# Redesigning a nanobody against a bacterial antitoxin

Our target is a bacterial antitoxin, with this sequence: MVDVDLIKKKLVQLREYKKQINEFKNITLNQYTNDWKTQRTIERTLQIMVESCLDIANHIISDSSFRLPNNSADTFRILSENKILPNKLMNELIRMVQFRNFIVHNYERIDGSIVTNILKKKLIVFDKFSLQIIKYLKFK

Our starting binder is this nanobody, numbered sequentially along its chain: EVQLVESGGGLVQAGGSLRLSCVASGIIVENYPMAWYRQPPGNERDWVATIWGEATLYADSVKGRFTVSRDNAKNTLYLQMNSLEPEDTATYYCWDAWDNIWGQGTLVTVSS

Folding the sequences together gives this model.
Amino acid sequence: MVDVDLIKKKLVQLREYKKQINEFKNITLNQYTNDWKTQRTIERTLQIMVESCLDIANHIISDSSFRLPNNSADTFRILSENKILPNKLMNELIRMVQFRNFIVHNYERIDGSIVTNILKKKLIVFDKFSLQIIKYLKFK
Amino acid sequence: EVQLVESGGGLVQAGGSLRLSCVASGIIVENYPMAWYRQPPGNERDWVATIWGEATLYADSVKGRFTVSRDNAKNTLYLQMNSLEPEDTATYYCWDAWDNIWGQGTLVTVSS
Repeated sequence: MVDVDLIKKKLVQLREYKKQINEFKNITLNQYTNDWKTQRTIERTLQIMVESCLDIANHIISDSSFRLPNNSADTFRILSENKILPNKLMNELIRMVQFRNFIVHNYERIDGSIVTNILKKKLIVFDKFSLQIIKYLKFK
Repeated sequence: EVQLVESGGGLVQAGGSLRLSCVASGIIVENYPMAWYRQPPGNERDWVATIWGEATLYADSVKGRFTVSRDNAKNTLYLQMNSLEPEDTATYYCWDAWDNIWGQGTLVTVSS
């Protein structure tokens, strides 16, 4: 049985992270590249946001007795298989996992144009994820 | 503590438009998932639309005709209803999904 109160708390935390990072929505590549403190803040916040989505997905998978995921990206495939996420949103979230893996495992400098594109165009993915989870928990 | 007050309902001819409002107090609507439901006469409440952050979802029966939106400064939700049909006749409710709090409803009647 899914622990609705736990997942709702995690969704509020994700919303707060999104509001915080939205401050940087219009950062230019030059501004991003020239301020290491801002780089670390943005990268860490995006990482935590992706990890929050994964954590929520894993709680649902475990509590609903769905098949076990083979890797982090597979958590979102399982939610799509069970009609919790549409395929398009699933693919967008998988791309966010790939981005997070790059941040975590790459000691070289991240291409700032990828980061600025996420900030400008892709943050809505987290709101879309949250709405689909609420729909699943409340309207099922 | 949370209060939701709907308004803007009334009688409208088929093909017409109405905008419903839901003024909230005790909750900041920007921060939580907020929804519109409707209850046709003699029937159960049906989900209409949900908004959270910048994302919205719509029931298939209203997609393309209804738009949910929010004015954060007024702490108010809106439901713009266009191309109204007689089957849209219902009492419309604003719902705070987070606290499970309902408004009192506003009646929309769509005549032929």

All structures here come from a model, and all effects on binding are computed from them rather than measured.

1. We begin with I28D, in the binder's CDR1 loop, where the isoleucine has no lasting contact with the target. With I28D applied, binding is predicted to be enhanced. The aspartate makes no lasting contact either, and binder W52 stops resting against target L11, so the contacts do not explain the gain. We carry I28D forward.

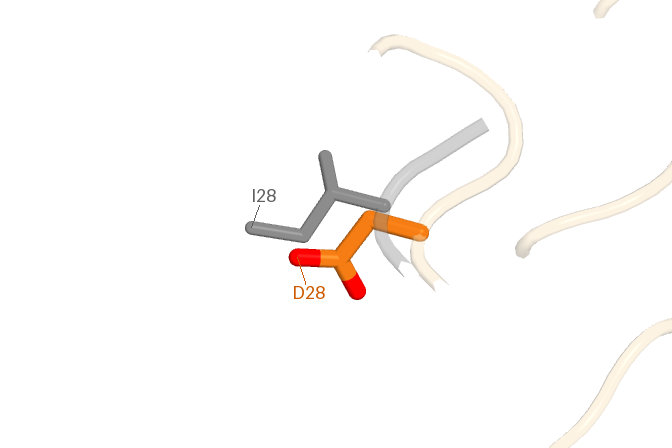
A close-up of I28D, with the old side chain gray and the new one orange; target residues, blue in these views, are too distant to be drawn here. Dashes in these pictures mark polar contacts in a single prediction; the text goes by what most predictions agree on, which may be fewer bonds.

2. Here we examine A97Q, in CDR3, where the alanine only grazes target F139. Predicted binding is greatly enhanced over the best design so far. The glutamine hydrogen-bonds to the backbone of target I134 and lies against target K138. Binder Y37 and W95 also engage that lysine, and binder N31 gains a hydrogen bond to target R15. A longer, polar side chain seems to reach a backbone partner that alanine cannot, perhaps steadying its neighbours too. We keep A97Q.

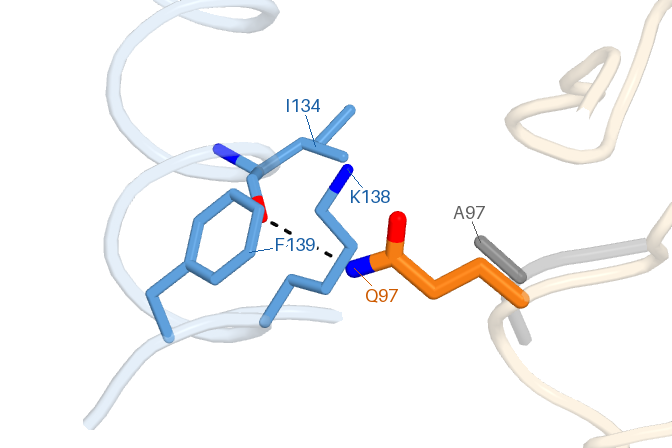
A97Q, with target I134, K138 and F139.

3. Next comes W52Y+A55G, in CDR2. The tryptophan sits against target R15 and I134, and the alanine against target D127, K128 and L131. With this pair, the binder is predicted to rank below the best design so far. The tyrosine touches target R15, S130, L131 and I134, but the glycine hardly reaches the surface. Binder E30 also loses its salt bridge to target K19, and binder N31 its hydrogen bond to target R15. Lost packing or a looser loop could be responsible, though we cannot separate the two changes. Neither stays.

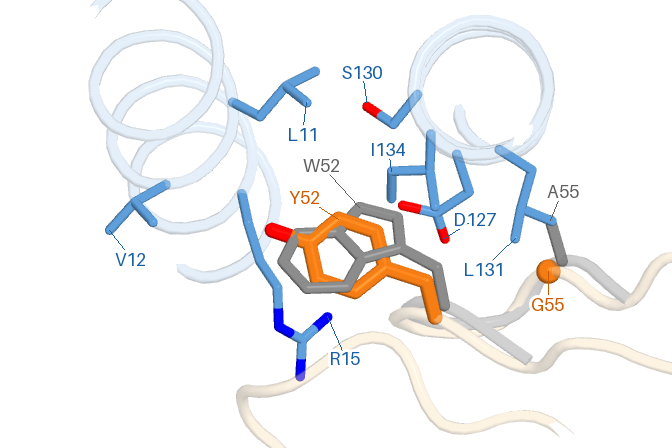
W52Y+A55G, with target residues including R15, D127, S130, L131 and I134.

4. N31R replaces a CDR1 asparagine that hydrogen-bonds to target R15. Computed against the best design so far, the outcome is negative for binding. The new arginine puts its positive charge close to target R15, and the hydrogen bond is gone. Binder Y37, W95 and Q97 also lose their contacts with target K138. Repulsion between the two arginines plausibly shifts how the nanobody sits, so we retain the asparagine.

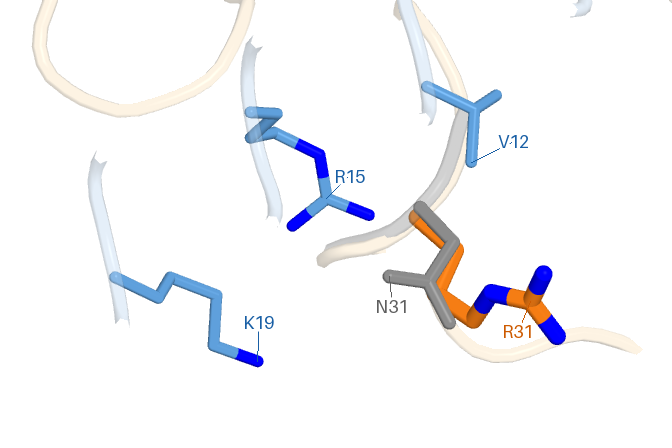
N31R, with target V12, R15 and K19.

5. One position earlier, we try E30K. This glutamate forms a salt bridge with target K19, while its backbone hydrogen-bonds to target R15. Placed in the best design so far, E30K leaves predicted binding about where it was. The salt bridge disappears, but the backbone bond survives the charge reversal. That suggests the salt bridge adds little, as is common for ion pairs exposed to water. The glutamate stays.

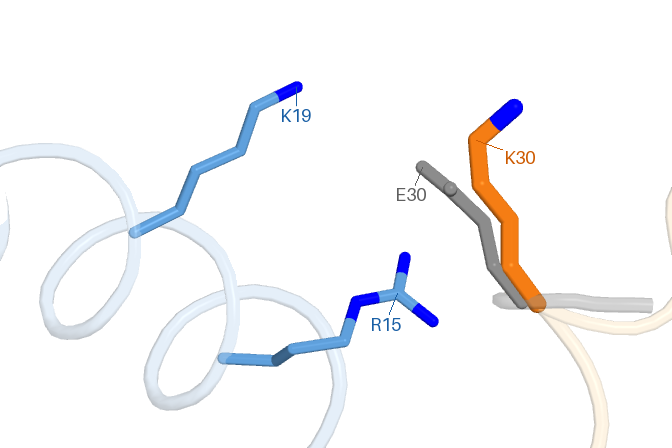
E30K, with target R15 and K19.

6. G53A adds a methyl group in CDR2, where the glycine just brushes target R15 and D127. The change renders the binder more potent in the prediction. The alanine now rests against both residues, so it probably fills a small gap, and it may also make the loop less floppy. We carry G53A forward.

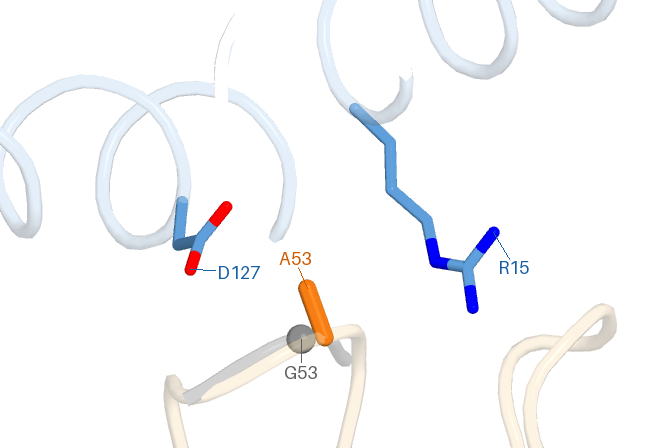
G53A, with target R15 and D127.

7. Now consider P33L, at a CDR1 proline that lies against target I134. With P33L applied, binding is predicted to be sharply reduced. The leucine still touches that isoleucine, but binder Q97 loses its hydrogen bond to the target backbone, and binder W95 and Q97 both come away from target K138. The compact, rigid proline may allow a close fit of CDR3 that the bulkier leucine disturbs. We keep the proline.

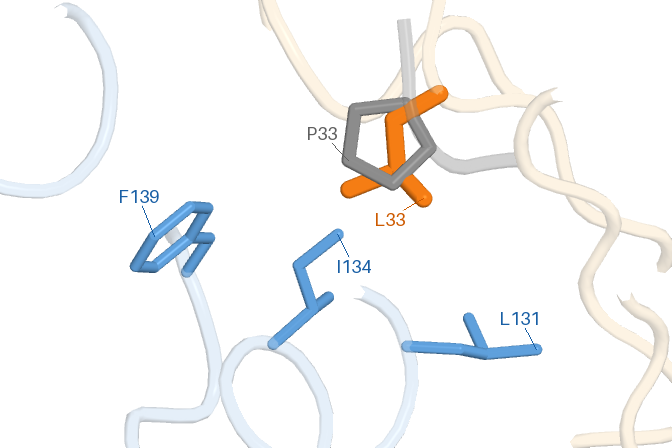
P33L, with target L131, I134 and F139.

8. L57G removes a CDR2 side chain that leans on target L131 and K135. Modelled binding is essentially unaffected by it. The glycine is left with only a glancing contact to target L131, so the leucine's packing appears dispensable. A residue can sit in an interface and contribute little. The best design so far retains its leucine.

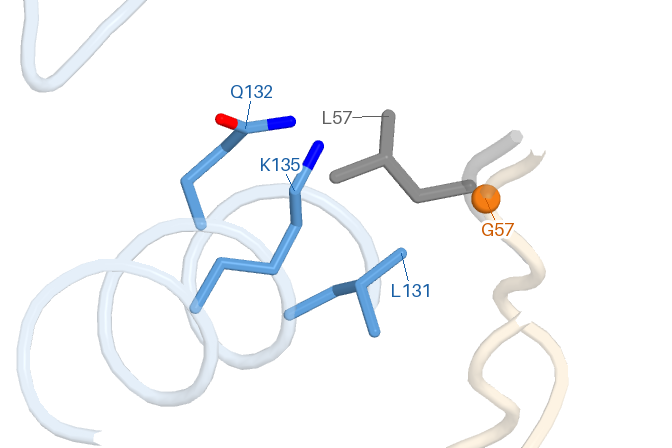
L57G, with target L131, Q132 and K135.

9. The variant T50D+D99N alters two loops. The CDR2 threonine touches target L131, and the CDR3 aspartate has no persistent target partner. With both changes, the binder is expected to rank above the best design so far. Binder D50 keeps the contact with target L131 and adds a salt bridge to target K138, while binder N99 still has no partner. Nearby, binder W52 gains contact with target L131, and binder L57 leaves target K135. The salt bridge is a tempting explanation, but neither change is tested alone. Both go forward.

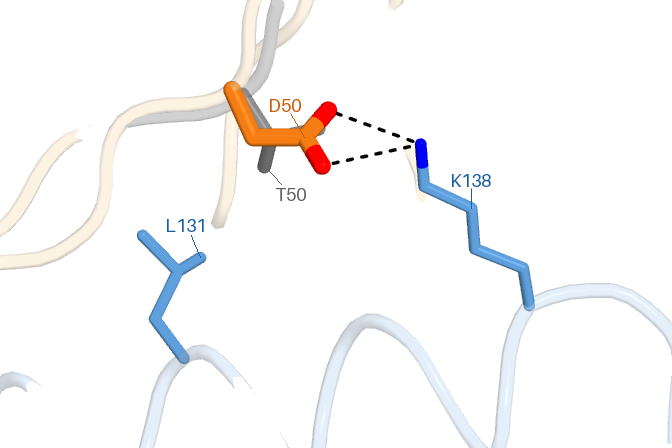
T50D, with target L131 and K138.

10. In L57Y+Q97A, we replace the leucine that touches target L131 and the glutamine that bonds to the backbone of target I134 and lies along target K138. Computed against the best design so far, the outcome is strongly negative for binding. The model finds no reliable placement for the nanobody, so we have no new contacts to read. Losing the glutamine probably hurts, given variant 2, and the larger tyrosine may add trouble of its own. We drop both changes.

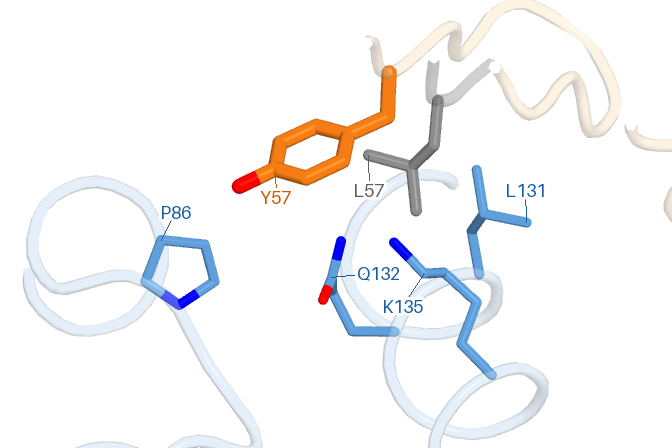
L57Y, with target P86, L131, Q132 and K135.

11. W98L takes us to a CDR3 tryptophan that spans target K8, V12 and I134. Placed in the best design so far, this change shifts predicted binding very unfavorably. Of those three residues, the leucine reaches only the lysine. Binder Y37 and W95 lose hold of target K138, and the CDR1 contacts rearrange. The broad indole ring seems to bridge two target helices in a way that leucine, although hydrophobic, cannot. The tryptophan stays.

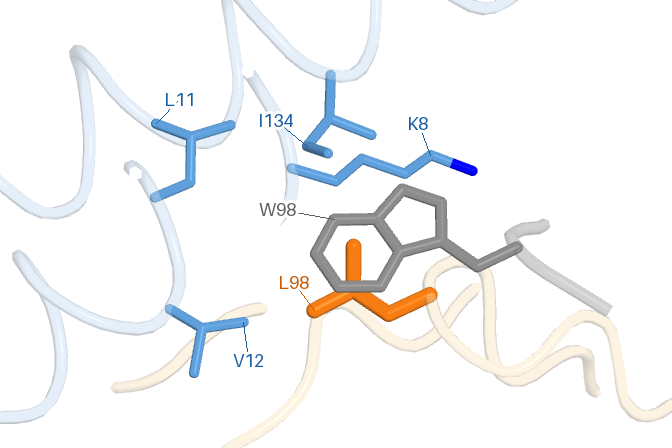
W98L, with target K8, L11, V12 and I134.

12. A53P returns to the CDR2 alanine that rests against target R15 and D127. It renders the binder far less potent in the prediction. No trustworthy bound arrangement emerges, so contacts cannot tell us why. Proline restricts the backbone and removes its amide hydrogen, which may be incompatible with a loop shape open to both glycine and alanine. We keep the alanine.

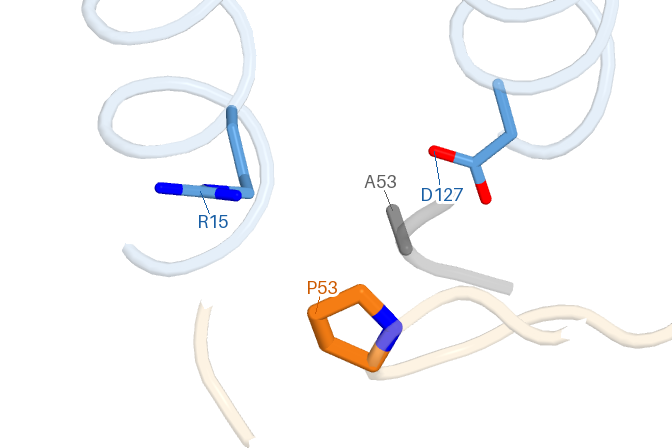
A53P, with target R15 and D127.

13. We turn to T56M, at a CDR2 threonine that only skims target L131. With T56M applied, binding is predicted to be roughly maintained. The methionine makes the same marginal contact despite its greater length, which suggests that this side chain lies mostly outside the interface. We do not adopt it.

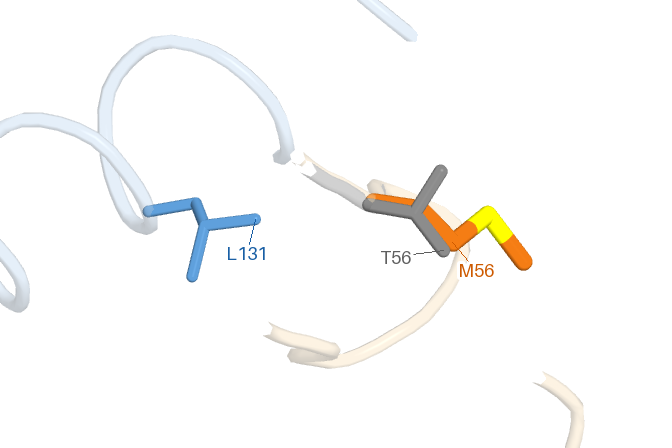
T56M, with target L131.

14. Here we examine Q97A alone, replacing the glutamine that bonds to the backbone of target I134 and contacts target K138. Predicted binding is diminished by it. The alanine scarcely reaches the lysine, and binder Y37 loses its hydrogen bond there too. This supports the idea that the glutamine anchors this patch. The loss is smaller than in variant 10, suggesting that L57Y adds to the damage in that pair. The glutamine stays.

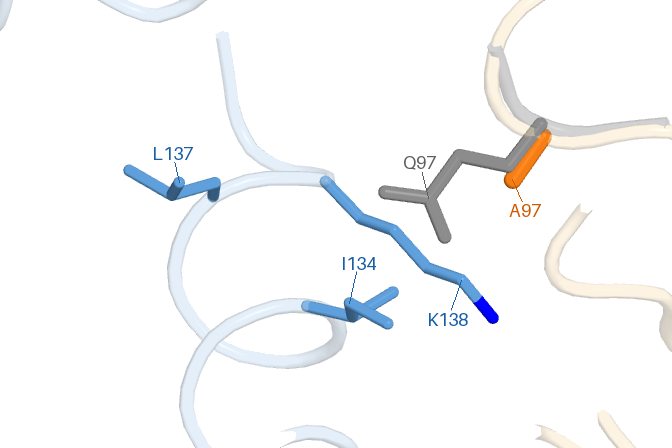
Q97A, with target I134, L137 and K138.

15. A53Y+Q97L replaces the alanine beside target R15 and D127, and the glutamine that engages target I134 and K138. With this pair, the binder is predicted to rank far below the best design so far. The tyrosine keeps the alanine's partners, and the leucine touches target I134 without a hydrogen bond. Binder D50 gains a salt bridge to target K135, but binder E30 and N31 lose their bonds to target R15, as does binder Y37 to target K138. Crowding near the arginine and the missing glutamine amide may both contribute. We keep neither change.

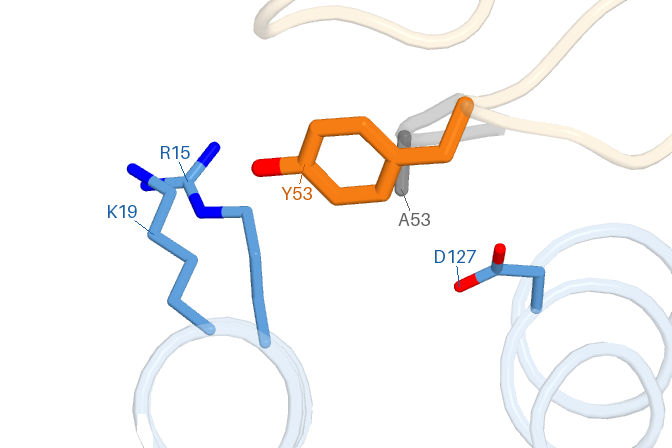
A53Y, with target R15, K19 and D127.

The best design overall carries I28D+T50D+G53A+A97Q+D99N. It is predicted to bind far better than the starting nanobody, and its interface is modelled with confidence.

Here is its sequence: EVQLVESGGGLVQAGGSLRLSCVASGIDVENYPMAWYRQPPGNERDWVADIWAEATLYADSVKGRFTVSRDNAKNTLYLQMNSLEPEDTATYYCWDQWNNIWGQGTLVTVSS

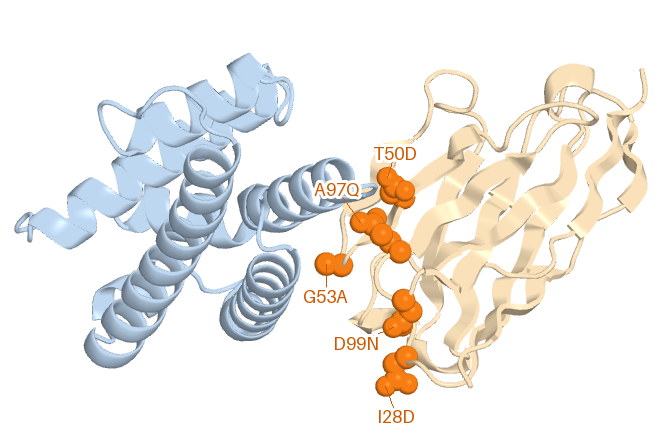
The whole final complex, with the target pale blue, the binder pale orange and the side chains that differ from the start as orange spheres.

So what does this target want? Its helices present a hydrophobic patch, including V12, L131 and I134, bordered by mostly positive residues. The predictions favor covering that patch with a broad aromatic ring at binder position 98 and a compact proline at 33. They also favor keeping binder W52 and A55, although these are tested only together.

Around target K138, the predictions favor polar partners. The clearest is glutamine at binder position 97, which also reaches the backbone of target I134, with binder Y37 and W95 in support. Aspartate at binder position 50 suits the same lysine, though its gain is shared with D99N. Near target R15, they favor a small alanine at binder position 53 and a neutral asparagine at 31. Aspartate at binder position 28 is preferred for no evident reason, while the single changes tried at 30, 56 and 57 make little difference.

In the binder, the predictions argue against a positive charge at 31, leucine at 33 or 98, proline at 53, and giving up the glutamine at 97, especially together with a bulky tyrosine at 53 or 57.